Designing a small helical binder for a glutamate ligase domain

A single tryptophan, the only one in the target sequence, lay on a strand at the site studied here, among helices bearing both nonpolar and charged side chains. The target was a glutamate ligase domain-containing protein from Weissella soli, and the binder was a three-helix protein of 93 residues. All structures and outcomes below were computed rather than measured, and real binding may differ.

Target sequence: LAVGLAQAALTENRTEWLPGNFGGRILSDVYNSNPTAAKEVLTFFAAAPTRGRRIAVLGDMLELGEAGPALHAALAEVLNPTTIQKVYLVGSIIESLEQALKDSYPAGAVSRFDKDAKAALTTVLENELTADDIILFKGSHGIHLEDIVTKLRQ

Starting binder sequence: DDDDDEELSEEDEERGRELARRLIRLIDELIRYMQNNPDKATRQDYGILIDLMSILIFLSQAYADFSPRVRRKIEGYEEWLEDYEEYLEELEQ

Co-folded model of the target and the binder:
Amino acid sequence: LAVGLAQAALTENRTEWLPGNFGGRILSDVYNSNPTAAKEVLTFFAAAPTRGRRIAVLGDMLELGEAGPALHAALAEVLNPTTIQKVYLVGSIIESLEQALKDSYPAGAVSRFDKDAKAALTTVLENELTADDIILFKGSHGIHLEDIVTKLRQ
Amino acid sequence: DDDDDEELSEEDEERGRELARRLIRLIDELIRYMQNNPDKATRQDYGILIDLMSILIFLSQAYADFSPRVRRKIEGYEEWLEDYEEYLEELEQ
Repeated sequence: LAVGLAQAALTENRTEWLPGNFGGRILSDVYNSNPTAAKEVLTFFAAAPTRGRRIAVLGDMLELGEAGPALHAALAEVLNPTTIQKVYLVGSIIESLEQALKDSYPAGAVSRFDKDAKAALTTVLENELTADDIILFKGSHGIHLEDIVTKLRQ
Repeated sequence: DDDDDEELSEEDEERGRELARRLIRLIDELIRYMQNNPDKATRQDYGILIDLMSILIFLSQAYADFSPRVRRKIEGYEEWLEDYEEYLEELEQ
């Protein structure tokens, strides 16, 4: 079997642009997440071409231990309302990032949902997204952001 | 389907190349760490490599005009990851 287990994992972890049913684009990076990779993809996404907004949906990064809250908050270093205008957060650990963004983001531009409230977030996104928008999804496998991506992709 | 997606500006291509170079450095450093510290390297380190590789592969596909050197690096990393995964499975057996 020339194609090994690493290649299978890379296929499942596939970072990709997907067409959205709203007419815009989805950058899907939902198989897993860690602070290093999240910072890199956010930096890339913040400069990706768009006719409208850049919207980030970020889920908990799991298995980070006691450093988890601080590592989540550090993502604020790569989040700026002039380049990523809306941020949706999914989970409990990522509350630390919500707090870190409070002073730099306008009221209403950052929202956090419990991991069990993804259907509500899906409804919010379905009502808000336009053909001019691009949206990033990044989070650990256990948060299951792919459930939202599946509802929003073509 | 969108002409804007297929016609990258010089600025966009340079951003993609800059990120790819940074990812290659990070991947090289992590592989060296794992090779030099086999008793300290973990499945979590492997997961970080997979995540970083996923972004690098994405860049190589989205910004199609990457150099042959970058493509050879990706191929080498894929081979290394495959060998390392087999090693980890042997340890867990």

Each trial made several replacements in the incumbent, the best design up to that point, and was judged against it.

Trial 1. Modeling suggested that, upon Asp51Met/Ile55Val, the binder lost much of its affinity. In the binder's second helix, Asp51 had formed a hydrogen bond with target Asn34 and a salt bridge with target Lys138, while Ile55 rested on target Ala37. Methionine cannot supply that charge, and valine has less reach. Either might have mattered, but the variant had no reliable pose to inspect.

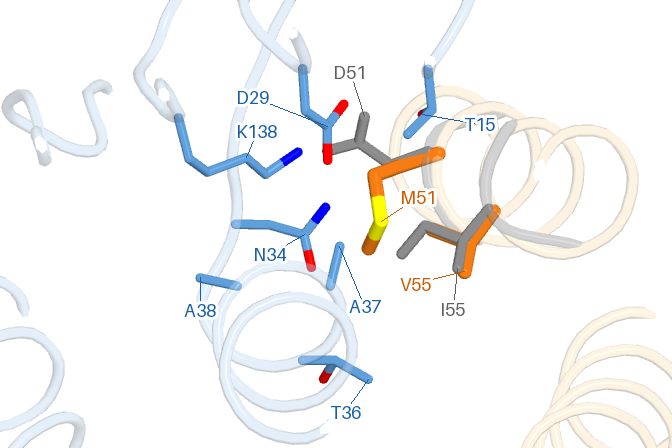
Asp51Met/Ile55Val overlaid on the earlier pose near target Asn34, Ala37 and Lys138, with old side chains gray, new ones orange and target residues blue. Throughout, dashed lines are the polar contacts of just the one model drawn; some don't hold up in repeat predictions, and the text doesn't count them.

Trial 2. Met53Trp/Leu59Trp rendered the binder far less sticky in the model. These second-helix positions had lain against target Leu10 and Phe44, respectively. Tryptophan suits nonpolar partners only where there is room for its rigid rings, so crowding was plausible, although no dependable arrangement emerged to show it.

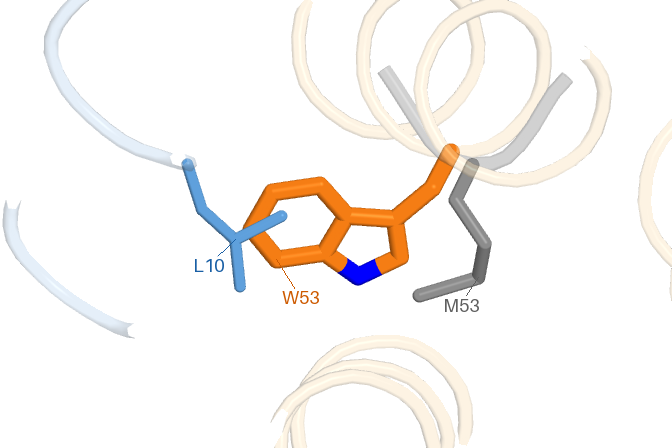
Met53Trp beside target Leu10.

Trial 3. The Leu23Tyr/Ser54Gln variant was predicted to bind much less tightly than the incumbent. Binder Leu23, in the first helix, had touched target Glu40. Binder Ser54 had made hydrogen bonds to Thr15 and the backbone of Asn13 on the target, a close approach that glutamine might be too long to allow. The complex could not be modeled with confidence.

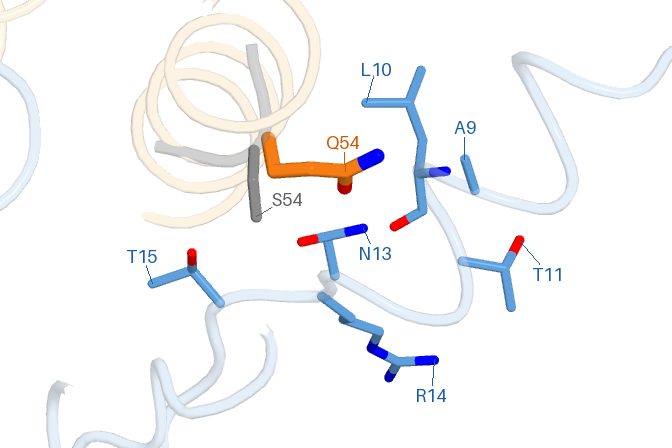
Ser54Gln overlaid on the earlier pose near target Asn13, Arg14 and Thr15.

Trial 4. Versus the incumbent, Tyr46Asn/Leu52Phe was expected to be a far weaker binder. In the second helix, Tyr46 had only grazed target Ala6, whereas Leu52 had sat against target Ala37. A phenyl ring may have fitted poorly in leucine's place, but the placement of the variant was too uncertain to tell. The starting design remained the incumbent.

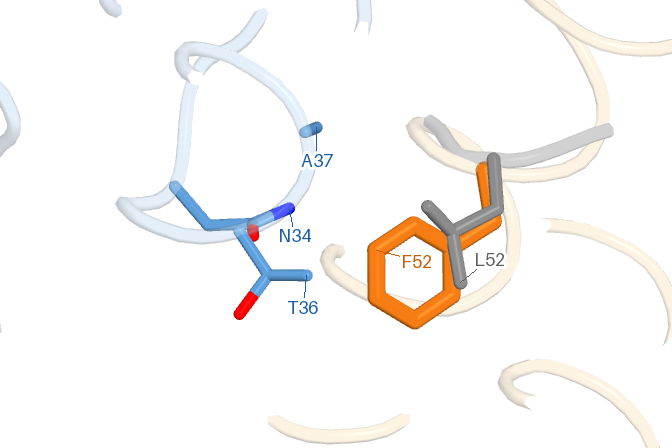
Leu52Phe beside target Asn34, Thr36 and Ala37.

Trial 5. Modeling suggested that, upon Ile48Thr/Pro68Gly, the binder gained affinity. In the second helix, Thr48 kept isoleucine's contact with target Asn34, and its hydroxyl may have better suited that polar neighbor. Position 68, in the third helix, made no lasting target contact before or after. Elsewhere, binder Gln61 gained a hydrogen bond to target Arg14. Neither replacement could be credited alone, and both were carried forward.

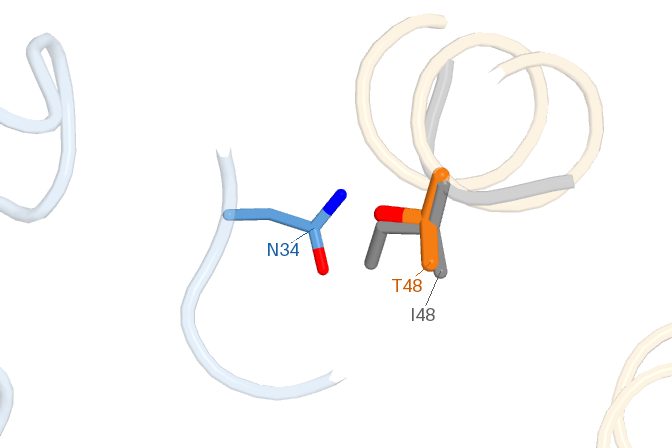
Ile48Thr beside target Asn34.

Trial 6. Leu19Val/Tyr46Leu left the modeled binder about as sticky as before. Valine preserved the first helix's contacts with target Glu40 and Phe44, while binder position 46 lost only its glancing touch on target Ala6. New contacts between the third helix and the target's N-terminus may have offset lost hydrogen bonds to target Arg14 and Ala47. The incumbent was retained.

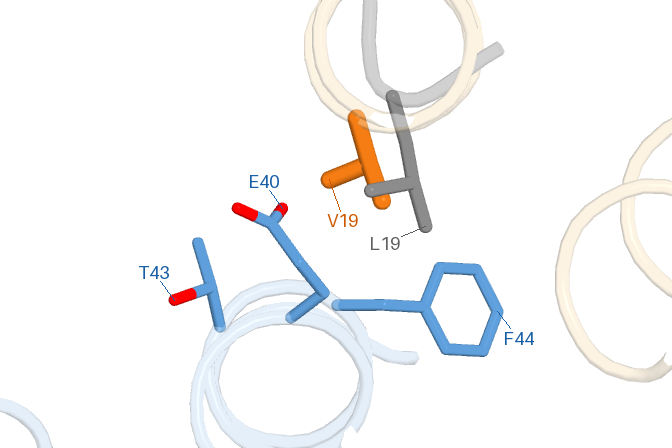
Leu19Val beside target Glu40, Thr43 and Phe44.

Trial 7. The Leu23Arg/Leu59Ile variant was predicted to bind far less tightly and had no trustworthy pose. The binder's two leucines had contacted target Glu40 and Phe44, respectively. Arginine might have paired with the glutamate, but it is long, and isoleucine branches close to the helix backbone. Poor fit at either position could have outweighed any attraction between charges.

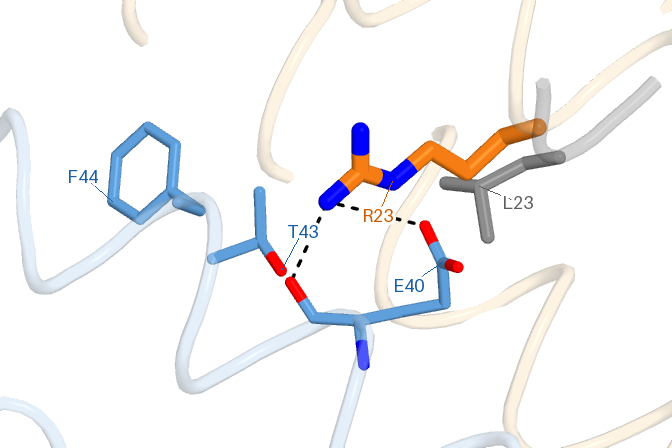
Leu23Arg beside target Glu40, Thr43 and Phe44.

Trial 8. Versus the incumbent, Ile55Val/Glu78Asn/Glu82Asp/Glu85Asp was computed to be a much weaker binder. Binder Val55 only skimmed target Ala37, on which isoleucine had rested. In the third helix, Asp85 kept a hydrogen bond to the backbone of target Ala6 but lost glutamate's packing on Leu5 and Ala6, and positions 78 and 82 remained marginal. Shorter side chains appeared to have loosened the interface in more than one place.

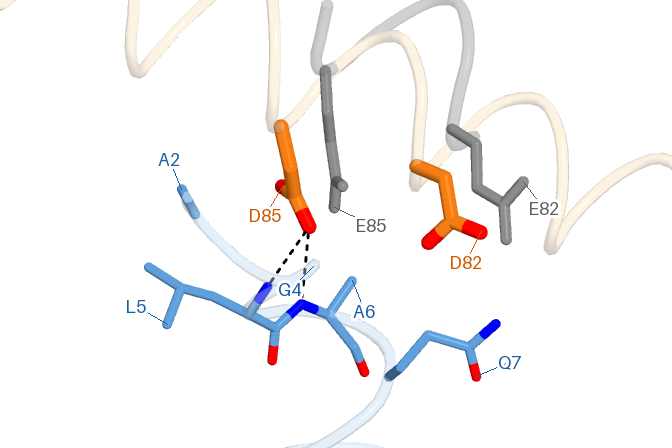
Glu85Asp and Glu82Asp near target Gly4, Leu5 and Ala6.

Trial 9. Modeling suggested that, upon Asp51Asn/Leu52Val/Glu85Arg/Glu86Asp, the binder lost much of its affinity. Asparagine removed the charge beside target Asn34, valine shortened a side chain that had covered target Thr36 and Ala37, and arginine reversed the charge beside target Leu5 and Ala6. Binder Glu86 had made no stable contact. Without a credible pose, these effects could not be separated.

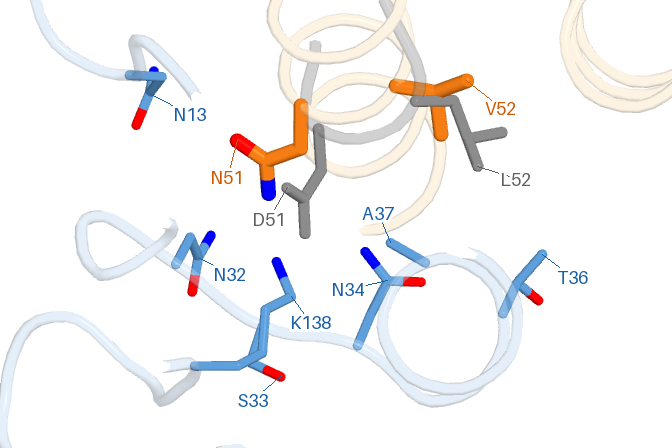
Asp51Asn/Leu52Val overlaid on the earlier pose near target Asn34, Thr36, Ala37 and Lys138.

Trial 10. Gly16Met/Leu23Val/Ile50Val/Ile55Leu rendered the binder stickier in the model. In the first helix, Met16 reached target Phe44, which glycine had not, and Val23 stayed against target Glu40. In the second, Val50 added target Ala9 to its contacts with Leu10 and Asn13, while Leu55 moved from target Ala37 to Glu40 and Val41. Better coverage of nonpolar surface probably contributed. All four replacements entered the incumbent.

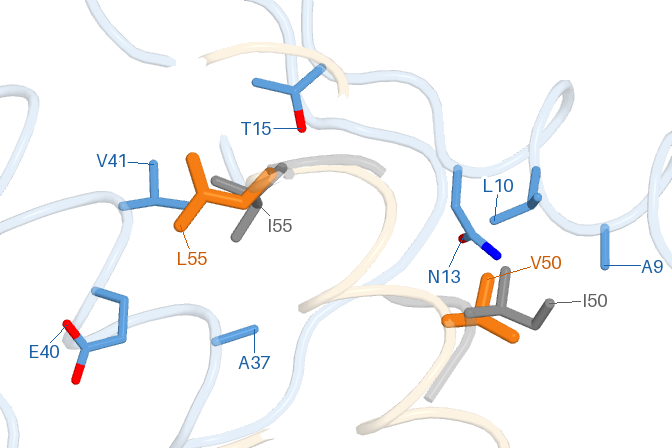
Ile50Val and Ile55Leu near target Ala9, Leu10, Ala37, Glu40 and Val41.

Trial 11. The Asp4Val/Asp51Ile variant was predicted to bind less tightly and was set aside. Val4, in the binder's N-terminal loop, only brushed target Arg25 and Pro49. Binder Ile51 lay against target Asn32, Ser33 and Ala37 but gave up the bonds to Asn34 and Lys138, and binder Ser54 lost its hydrogen bonds to target Thr15. A branched, nonpolar side chain seemed ill suited to this polar patch.

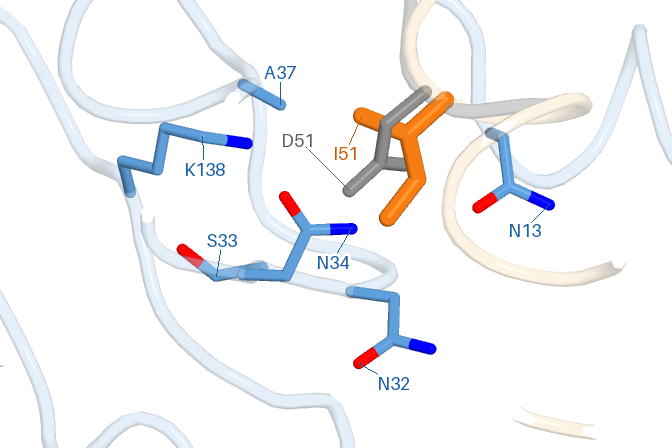
Asp51Ile beside target Asn32, Ser33, Asn34, Ala37 and Lys138.

Trial 12. Versus the incumbent, Asp4Ser/Gln44Glu/Asp51Gly/Glu78Ala was expected to be an equally good binder and was not adopted. Binder Glu44 traded a hydrogen bond to the backbone of target Glu63 for contact with Leu64, while positions 4 and 78 contributed little. Gly51 gave up the bonds to target Asn34 and Lys138, and binder Ser54 again lost those to Thr15. The contacts did not explain this tolerance, but the salt bridge was evidently dispensable in this combination.

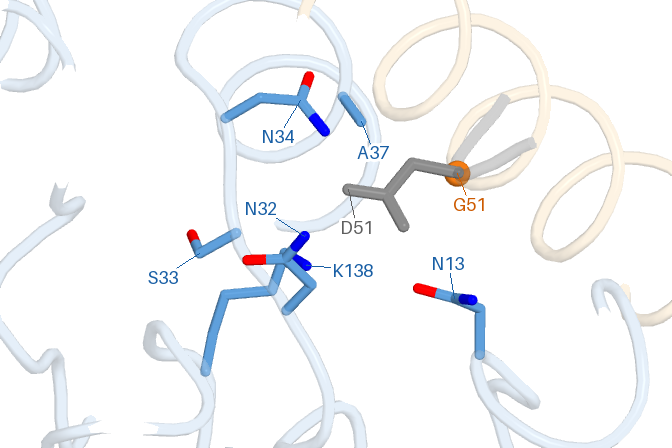
Asp51Gly beside target Asn34, Ala37 and Lys138.

Trial 13. Modeling suggested that, upon Leu26Asn/Gln44Arg/Phe58Ile/Glu89Lys, the binder lost affinity. Binder Asn26 replaced packing on target Glu40 with a hydrogen bond, Arg44 added a salt bridge to target Glu63, and Lys89 stayed clear of the target. In the second helix, however, Ile58 kept target Thr15 and Phe44 but lost the phenyl ring's contacts with Glu16, Trp17 and Leu27. The new polar bonds apparently could not make up for the lost packing.

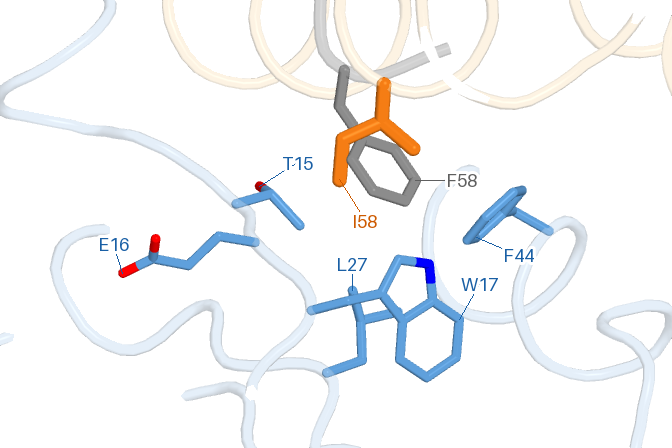
Phe58Ile among target Thr15, Glu16, Trp17, Leu27 and Phe44.

Trial 14. Leu8Val/Asp51Ala/Leu52Val/Leu81Pro rendered the modeled binder far less sticky, with no well-defined pose. Binder Leu8 had touched target Pro49, Asp51 had bonded to target Asn34 and Lys138, and Leu52 had covered target Thr36 and Ala37. Leu81 had no regular target contact, but proline there could have disrupted the binder's third helix. No single cause could be assigned.

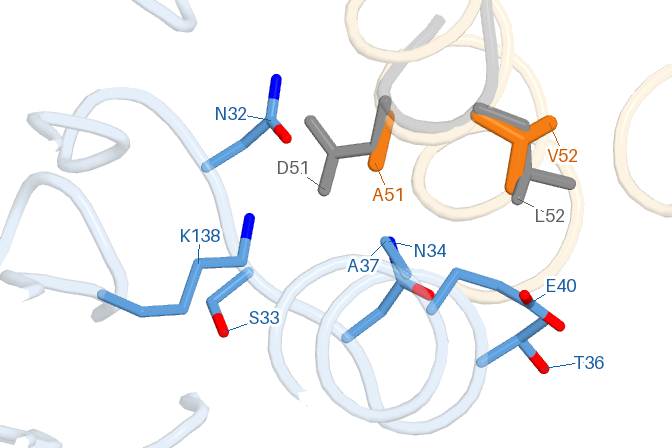
Asp51Ala/Leu52Val near target Asn34, Thr36, Ala37 and Lys138.

Trial 15. The Glu6Val/Leu59Gly variant was predicted to bind more tightly and became the incumbent. In the binder's N-terminal loop, Val6 settled on target Trp17, Leu18, Pro19 and Arg25, a largely nonpolar patch that glutamate had not engaged. Gly59 gave up leucine's contact with target Phe44, perhaps making room as the pose shifted. Binder Leu8 now reached target Trp17, and binder Asp12 formed a salt bridge with target Arg25. The two replacements were never tested apart.

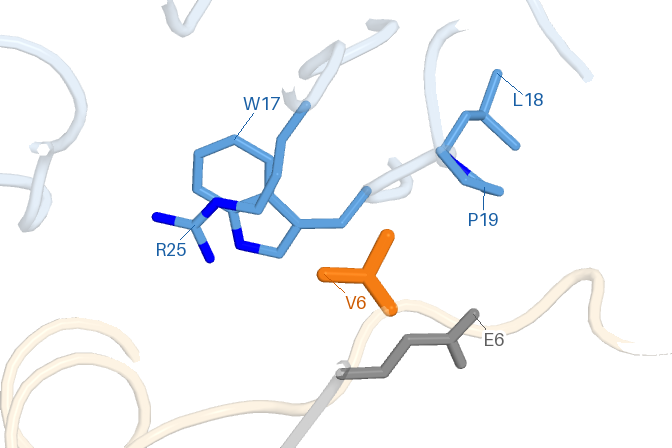
Glu6Val near target Trp17, Leu18, Pro19 and Arg25, with the old binder overlaid on the new pose.

Trial 16. Versus the incumbent, Val6Ile/Arg15Trp/Glu86Arg/Glu89Leu was computed to be the weaker binder. Trp15, in the first helix, spread over target Trp17, Phe44, Ala48 and Pro49, where arginine had touched Phe44 and Ala47. Yet binder Leu8, Asp12 and Met16 lost contacts in that same region, suggesting that the large ring displaced its neighbors. Binder Ile6 also lost target Arg25, and positions 86 and 89 no longer met target Ala2.

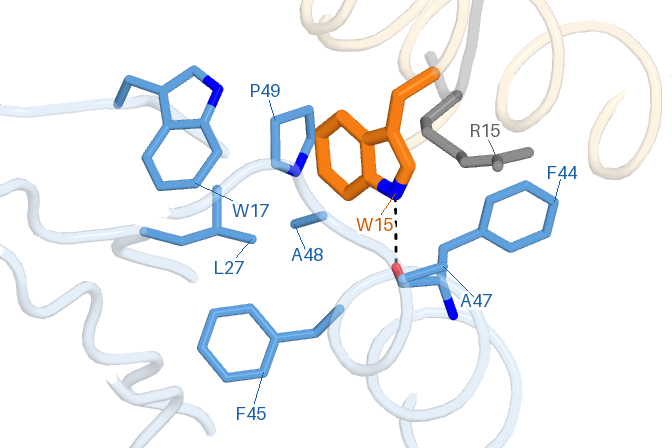
Arg15Trp near target Trp17, Phe44, Ala47 and Pro49.

Trial 17. Modeling suggested that, upon Met16Gly/Leu19Val, the binder lost much of its affinity. In the first helix, Gly16 scarcely reached target Phe44, and Val19 kept Phe44 but lost target Glu40. The same glycine and valine had been tolerated together in trial 6, so the newer pose may have depended more on full-sized side chains here.

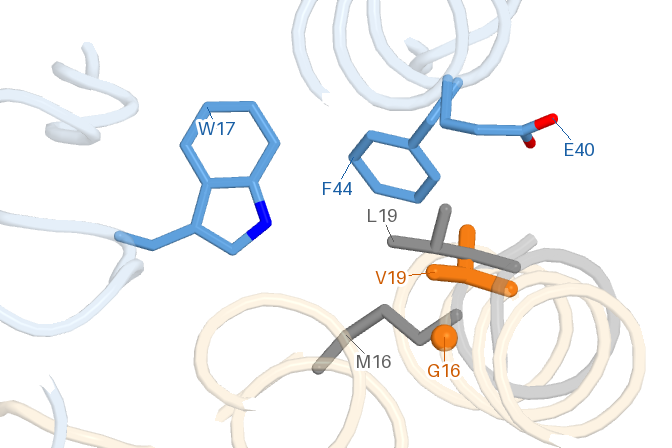
Leu19Val and Met16Gly near target Trp17, Glu40 and Phe44.

Trial 18. Ser9Ile/Arg22Asn/Asp51Val/Leu52Tyr rendered the binder far less sticky in the model, and its position became uncertain. Binder Ser9 had only grazed target Pro49, but Arg22 and Asp51 had formed salt bridges with target Glu40 and Lys138, respectively. Losing both charges while placing a bulky ring by target Thr36 and Ala37 offered several possible causes.

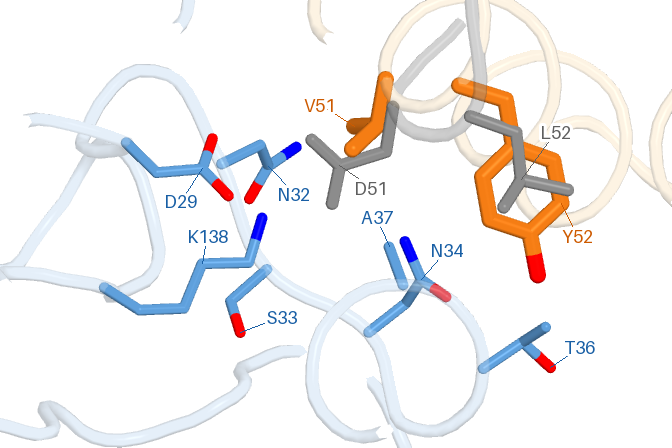
Asp51Val/Leu52Tyr overlaid on the earlier pose near target Asn34, Thr36, Ala37 and Lys138.

The best design was that of trial 15, which carried Glu6Val/Gly16Met/Leu23Val/Ile48Thr/Ile50Val/Ile55Leu/Leu59Gly/Pro68Gly. It was predicted to bind far better than the starting design, through a confidently modeled interface.

Final binder sequence: DDDDDVELSEEDEERMRELARRVIRLIDELIRYMQNNPDKATRQDYGTLVDLMSLLIFGSQAYADFSGRVRRKIEGYEEWLEDYEEYLEELEQ

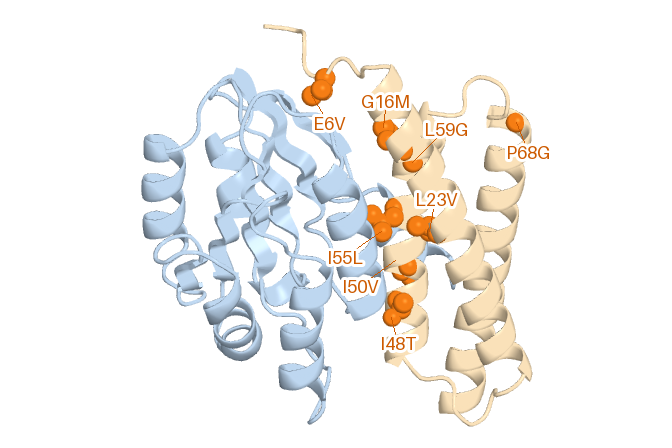
The whole final complex, with the target pale blue, the binder pale orange and side chains that differ from the start as orange spheres.

Although every trial combined replacements, the predictions consistently favored well-fitted nonpolar coverage of target Trp17 and Phe44. The binder supplied it with a valine at loop position 6, Leu8 beside it, Met16 and Leu19 in the first helix, and an aromatic ring at 58. Against the target helix bearing Ala37 and Val41, leucine was preferred at binder positions 52 and 55, while Met53 and Ile57 covered target Leu10.

The favored polar residues were a small hydrogen-bonding serine at binder position 54 for target Thr15, threonine at 48 beside Asn34, and complementary charges at 12 and 22 for Arg25 and Glu40. Aspartate at 51, facing target Asn34 and Lys138, was the safest choice, with glycine the only substitute found in a variant that held its ground.

The predictions disfavored variants with bulky side chains at binder positions 15, 23, 53, 54 or 59, and valine at 23 and glycine at 59 sufficed. They also argued against valine at 55, against either shrinking or enlarging Leu52, and against giving up the ring of Phe58 in exchange for polar bonds elsewhere.